Designing a minibinder against a Pseudomonas Crp/Fnr family regulator

The target is a Crp/Fnr family transcriptional regulator from Pseudomonas, and the sequence used here may be just one domain of it. The site is a mostly helical surface, with hydrophobic side chains bordered by charged ones and an arginine-bearing loop alongside.

Target sequence: MSKADAFTQAGKTAVLQNIHGTMQFLQKFPPFNQMENAHLAYLVEQCQLRFYAADESIIKPDDGPVEHFYIVKQGRVVGERPHSAKRGTETTFEITTGECFPLAALLGERATRTEHLAAEDTFCLQLNKQAFIKLFALSTTFRDFALRGVSSLLDQVNQQVQQRAAETLGTQYSLNTPPGGGGPG

Starting design, a minibinder of 68 residues: GLTIEEIFELFKDVVAGNYLPSDVWKDIIEELERLASPKNKNISEDVRELIRLFINILKLLIAIKESQ

Folding the sequences together gives this model.
Amino acid sequence: MSKADAFTQAGKTAVLQNIHGTMQFLQKFPPFNQMENAHLAYLVEQCQLRFYAADESIIKPDDGPVEHFYIVKQGRVVGERPHSAKRGTETTFEITTGECFPLAALLGERATRTEHLAAEDTFCLQLNKQAFIKLFALSTTFRDFALRGVSSLLDQVNQQVQQRAAETLGTQYSLNTPPGGGGPG
Amino acid sequence: GLTIEEIFELFKDVVAGNYLPSDVWKDIIEELERLASPKNKNISEDVRELIRLFINILKLLIAIKESQ
């Protein structure tokens, strides 16, 4: 085996080890641990590992319509209102290991309403919109996960609409607890 | 036309795996697009964004179904 062939094999070995490590990580969390192996392999092949230092912005409303889907591998992501004068004073949601964002903005083809920030040094798996849409079409498991996530947001918005209607008619309507899982954005 | 409550119920049906014919979905999309129009001042931006999200999801589901 030539030295060039040995170098090429070492590069292929490192790539396969990175794919294996990413697959092992994803298999710890739904919906990924419930997906068909071919669909999970597609996700692993298409995603890229990204690092964000503490306080670094991952997504800003001013970026325009969302172009990527993210899975937190390590660290913590928080949502904050745009134009906040002070970090950490207007936190609206928190996203940790195995959780995803910004599902609704991505499917809705819009900008997020909140800035998404690394609350500490954070690693994310990043998937571009085209690959996300293909995975949504291929995997019933992934699609059901995404629709359930949007359904939780729908319930929250419906409660706000009922509250506004009640306030217009002079009727009191109480708010419920925040939804679980991924952020609103 | 469709009320906000009817829109929420319809989306819940979609999440549950409702399999209405494509022509019905396309008619629903036309009504949703009218409701989500910037010209419609009777809904909040939160509701408008929700309707747009539902439109995009319906279009994806139709495309998946028609590719079968």

The structures and binding effects described here are model predictions, so experiments might show something different.

The starting binder meets the target with its first and third helices. On helix 1, F8, F11 and V15 lie along the target helix that runs through L147, L154 and V157. On helix 3, D46 and E49 pair with the target's loop arginines, while L50, L53, I57, L60 and I64 form a hydrophobic stripe against the target. Each variant is made from the best design so far and compared with it.

The first variant carries V15->I in binder helix 1 and is predicted to bind better. Valine rests against target L147, and isoleucine keeps that contact while also reaching S151. The extra carbon probably fills a little more space without giving up valine's branched shape. The edit is carried forward.

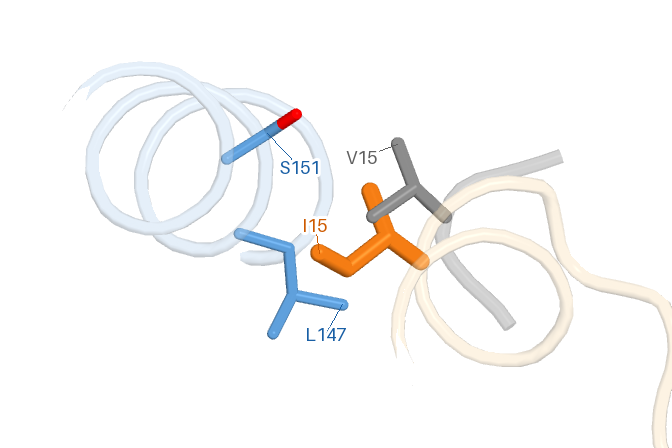
V15->I beside target L147 and S151, with the old side chain in gray, the new one in orange and the target's residues in blue. Throughout, dashed lines are the polar contacts of just the one model drawn; the text counts only contacts that most of the models share.

With L50->F in binder helix 3, the modelled interaction gets weaker. Both side chains lie against target L154 and V157, but elsewhere binder I15 loses touch with target S151, and binder N56 loses its hydrogen bond to the backbone of target L107. The larger ring may nudge the surfaces out of register. Leucine stays.

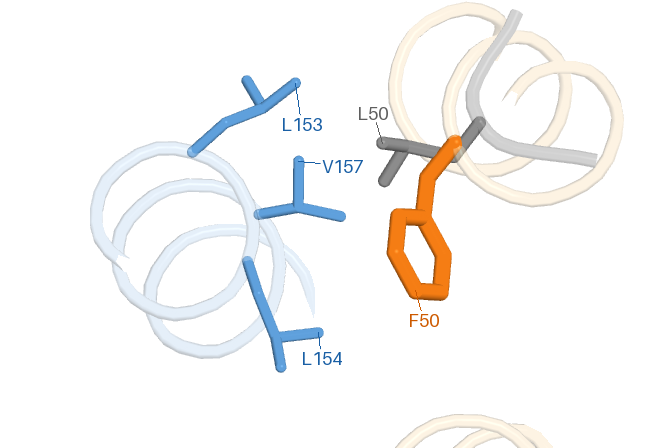
L50->F with target L153, L154 and V157.

The edit S44->T, in the binder loop before helix 3, strengthens the modelled interaction. Serine has no lasting contact with the target, whereas threonine leans against target R164, plausibly helped by its added methyl group. Binder E49 gives up its close packing against target R110 but keeps the salt bridge. The best design so far now holds both I15 and T44.

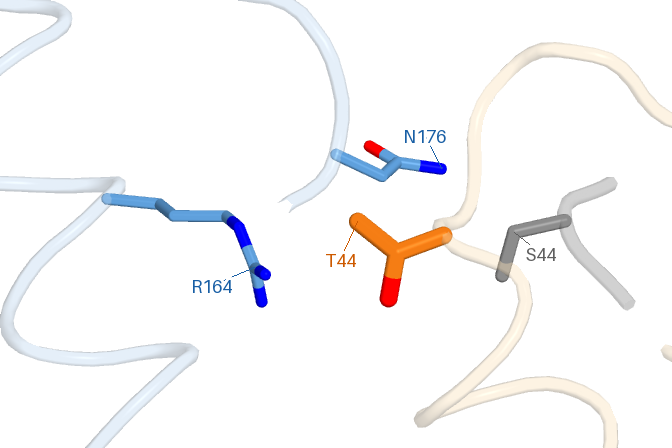
S44->T with target R164 and N176.

A variant with E49->I in binder helix 3 is predicted to bind worse. Glutamate forms salt bridges with target R110 and R113, while isoleucine can only lie against R110. Elsewhere, binder K12 gains a salt bridge to target D155 and binder I4 parts from target V161. Nonpolar contact seems a poor substitute for charge pairing at this loop, and the edit is dropped.

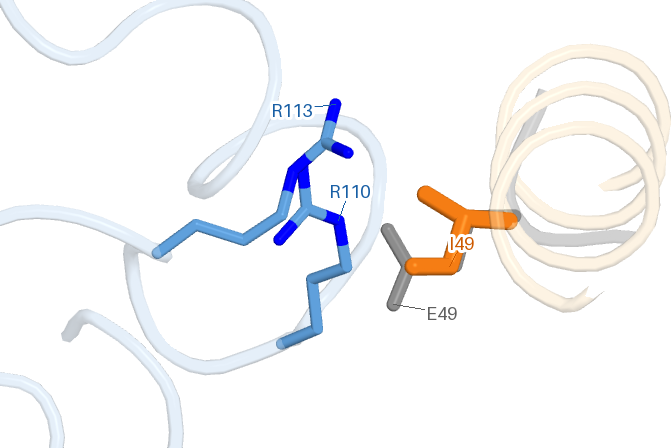
E49->I with target R110 and R113.

At the same position, E49->R makes the modelled interaction much weaker. The arginine touches target R110 and R113 and hydrogen-bonds to the backbone of A111, but it puts a positive charge beside the positive side chains that glutamate attracts. The binder shifts on the target. Repulsion would explain why reversing the charge costs more than removing it. E49 is retained.

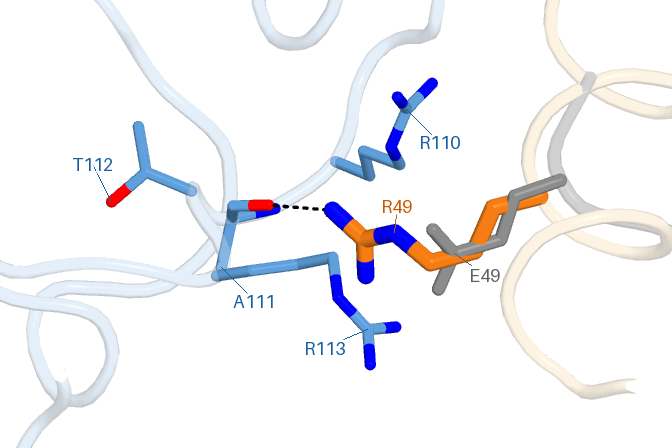
E49->R with target R110, A111, T112 and R113.

With L53->M, in the middle of helix 3, the design is predicted to bind far worse. Leucine sits against target L107 and V150. Methionine keeps V150 but trades L107 for A104 and G108, and as the binder moves, its F8 loses target V157 and V161. Since both side chains are hydrophobic, the likely problem is methionine's longer, unbranched shape. The edit is not kept.

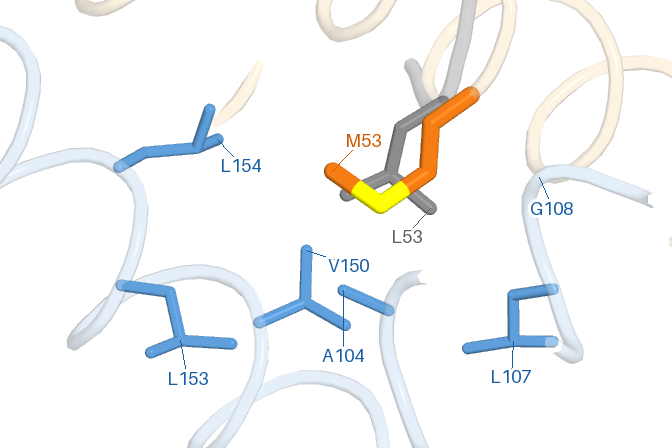
L53->M with target A104, L107, G108, V150, L153 and L154.

The next variant, L53->N, is also predicted to bind much worse. The binder cannot be placed reliably on the target, so there are no new contacts to interpret. Asparagine is close to leucine in size, but its polar amide is presumably ill suited to the space between target L107 and V150. Leucine remains.

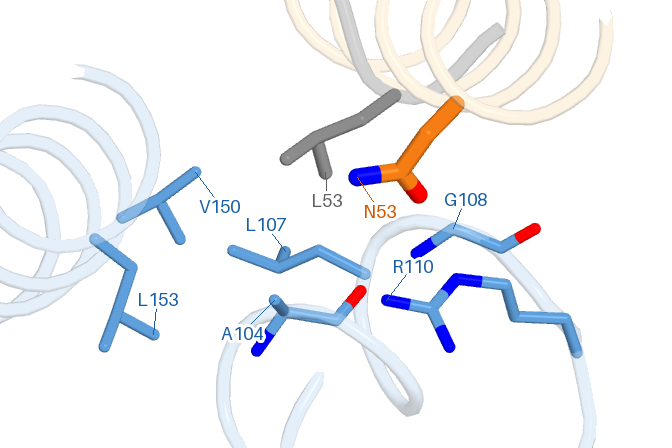
L53->N with target A104, L107, G108, R110, V150 and L153.

Further along binder helix 3, L60->V greatly weakens the modelled interaction. Leucine nestles against target I133 and F136, while the valine variant has no dependable bound arrangement. Valine may be too short to reach this patch, and it is also less favorable in a helix. The design keeps L60.

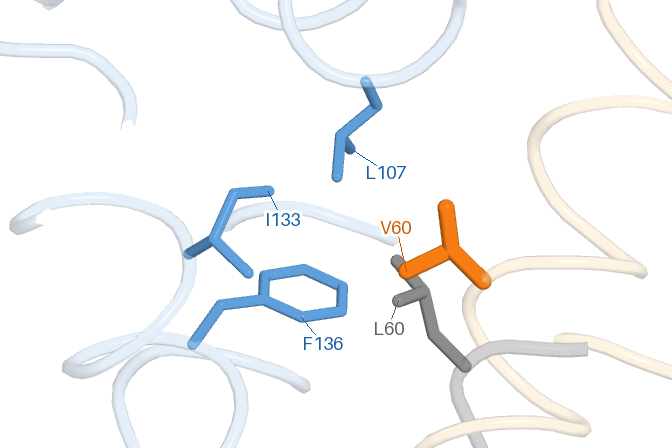
L60->V with target L107, I133 and F136.

Back on helix 1, I15->M gives a variant predicted to bind far worse. In the best design so far, isoleucine only grazes target L147, R148, V150, S151 and L154. Methionine settles against L147, but the binder is displaced, separating its I4 from target V161 and its F8 from target V157, although its K12 pairs with target D155. A compact, branched side chain appears to seat this helix better, and I15 stays.

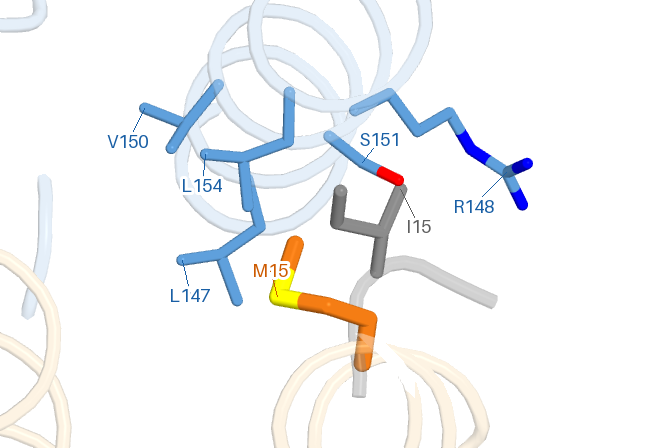
I15->M with target L147, R148, V150, S151 and L154.

When the binder takes L53->S, the modelled interaction gets much weaker. Serine hydrogen-bonds to target R110 in place of leucine's contacts with L107 and V150. The binder repositions, bringing its F11 and I57 onto target V150 but pulling its I4 off target V161 and its F8 off both V157 and V161. The new hydrogen bond apparently cannot replace well-fitted hydrophobic bulk, so the edit is discarded.

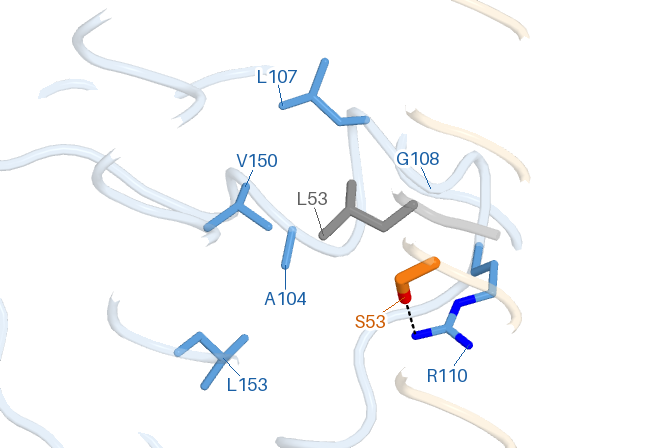
L53->S with target A104, L107, G108, R110, V150 and L153.

The variant with I43->G, in the binder loop next to T44, is predicted to bind much worse. Neither residue stays in touch with the target, so the contacts do not explain the result. One possibility is that glycine loosens the loop leading into helix 3. Isoleucine is kept.

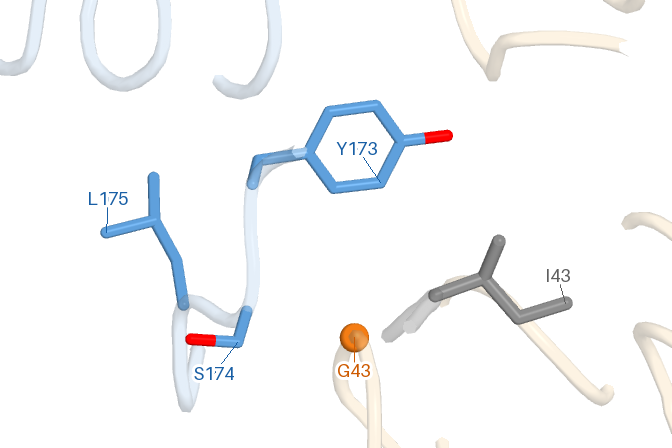
I43->G with target Y173, S174 and L175.

Another variant combines F11->L in helix 1 with E45->V and I64->L in helix 3, and its modelled interaction is far weaker. Beforehand, binder F11 touches target L154, binder I64 touches target F136, A137 and R143, and binder E45 has no regular partner on the target. Afterward, the binder's position is too uncertain to read. Altered hydrophobic fit could be responsible, but no single edit can be blamed, and none is carried forward.

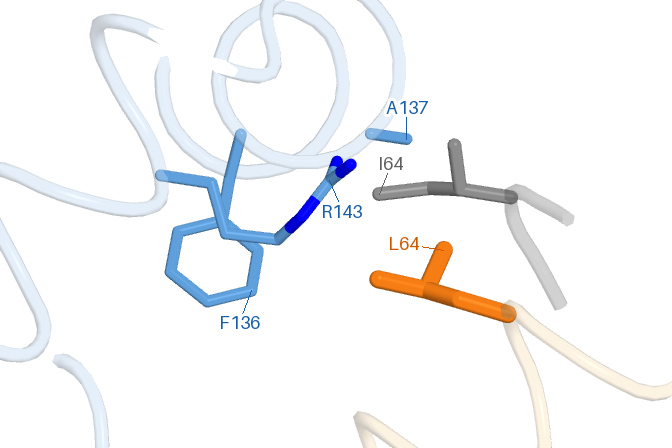
I64->L with target F136, A137 and R143.

Near the start of binder helix 3, D46->H leaves the design predicted to bind far worse. Aspartate forms a salt bridge with target R113. Histidine instead hydrogen-bonds to R113 and rests against it and V157, while the binder shifts and its I4 and F8 lose contacts around target V161. Binder K12 and E49 pick up contacts, but these do not appear to compensate. As at position 49, a negative charge seems to suit the arginine loop, and D46 stays.

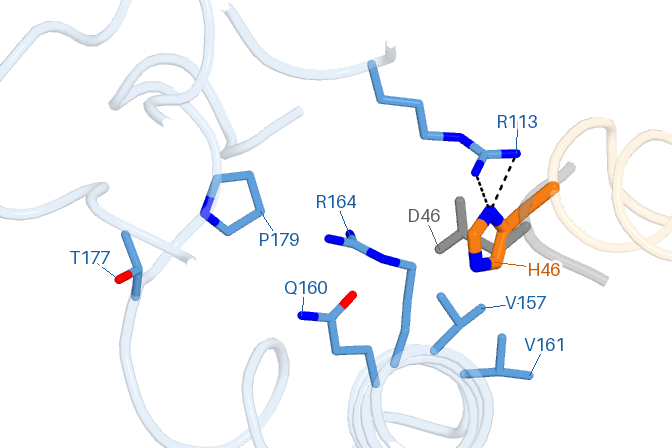
D46->H with nearby target residues, including R113, V157, Q160 and V161.

With E9->S and K12->R in binder helix 1 and W25->M in helix 2, the modelled interaction gets stronger. In the best design so far, lysine lies against target L154, and arginine keeps this contact while adding a salt bridge to D155. Binder F11 and I15 both gain contact with target V150, though binder I4 leaves target V161. Positions 9 and 25 have no persistent target contact before or after. The arginine is a plausible contributor, but its effect is never isolated. All three edits are carried forward.

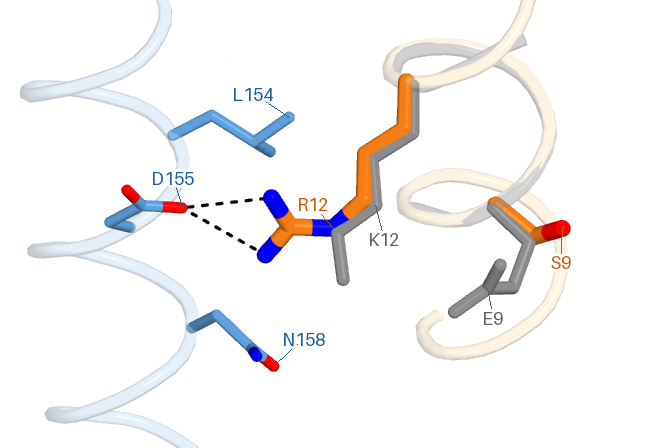
K12->R and E9->S with target L154, D155 and N158.

Made on that design, L53->Q is predicted to bind much worse. Leucine fits against target L107, G108 and V150, whereas with glutamine no trustworthy placement of the binder emerges. This agrees with the idea that a polar amide is costly in this hydrophobic spot, and the edit is dropped.

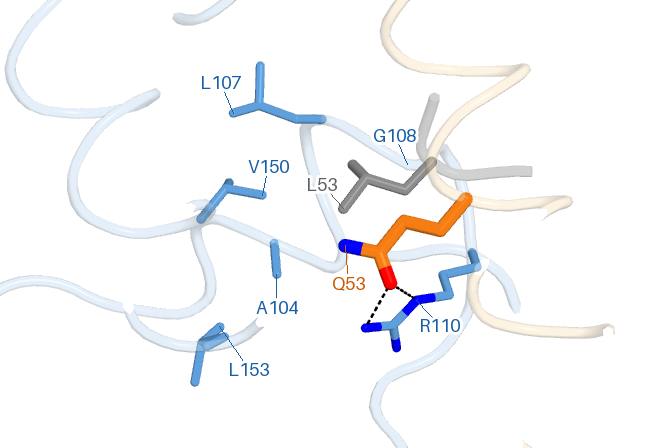
L53->Q with target A104, L107, G108, R110, V150 and L153.

The best design overall carries E9->S, K12->R, V15->I, W25->M and S44->T. It is predicted to bind far better than the starting design, and its interface is modelled with confidence.

Final sequence: GLTIEEIFSLFRDVIAGNYLPSDVMKDIIEELERLASPKNKNITEDVRELIRLFINILKLLIAIKESQ

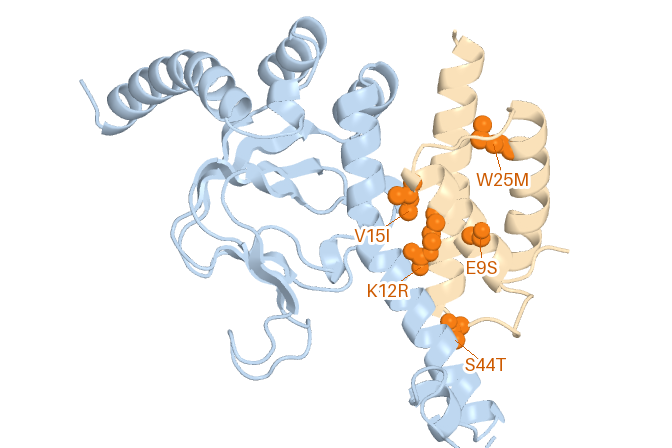
The whole final complex, with the target in pale blue, the binder in pale orange and the side chains that differ from the start as orange spheres.

For this target, the predictions favor a closely fitted hydrophobic face spread over two binder helices. On helix 3, that means leucine at 50 against target L153, L154 and V157, at 53 against L107, G108 and V150, and at 60 against I133 and F136. Binder I57 and I64 extend the stripe, and N56 hydrogen-bonds to the target backbone. On helix 1, F8 and F11 lie around target L154, and isoleucine is preferred to valine or methionine at 15. The roles of F8, F11, N56, I57 and I64 are read from their contacts, since none is edited alone.

Around that face, the predictions favor complementary charge: acidic side chains at binder positions 46 and 49 for the target's R110 and R113 loop, and probably arginine at 12 for target D155, though that edit comes with others. In the binder loop, they favor threonine at 44 against target R164 and isoleucine over glycine at 43. They disfavor removing either acid, placing a positive charge by the arginine loop, and putting a polar side chain at 53. They also caution against treating hydrophobic residues as interchangeable, since phenylalanine at 50, methionine at 15 or 53, and valine at 60 each weaken the modelled interaction.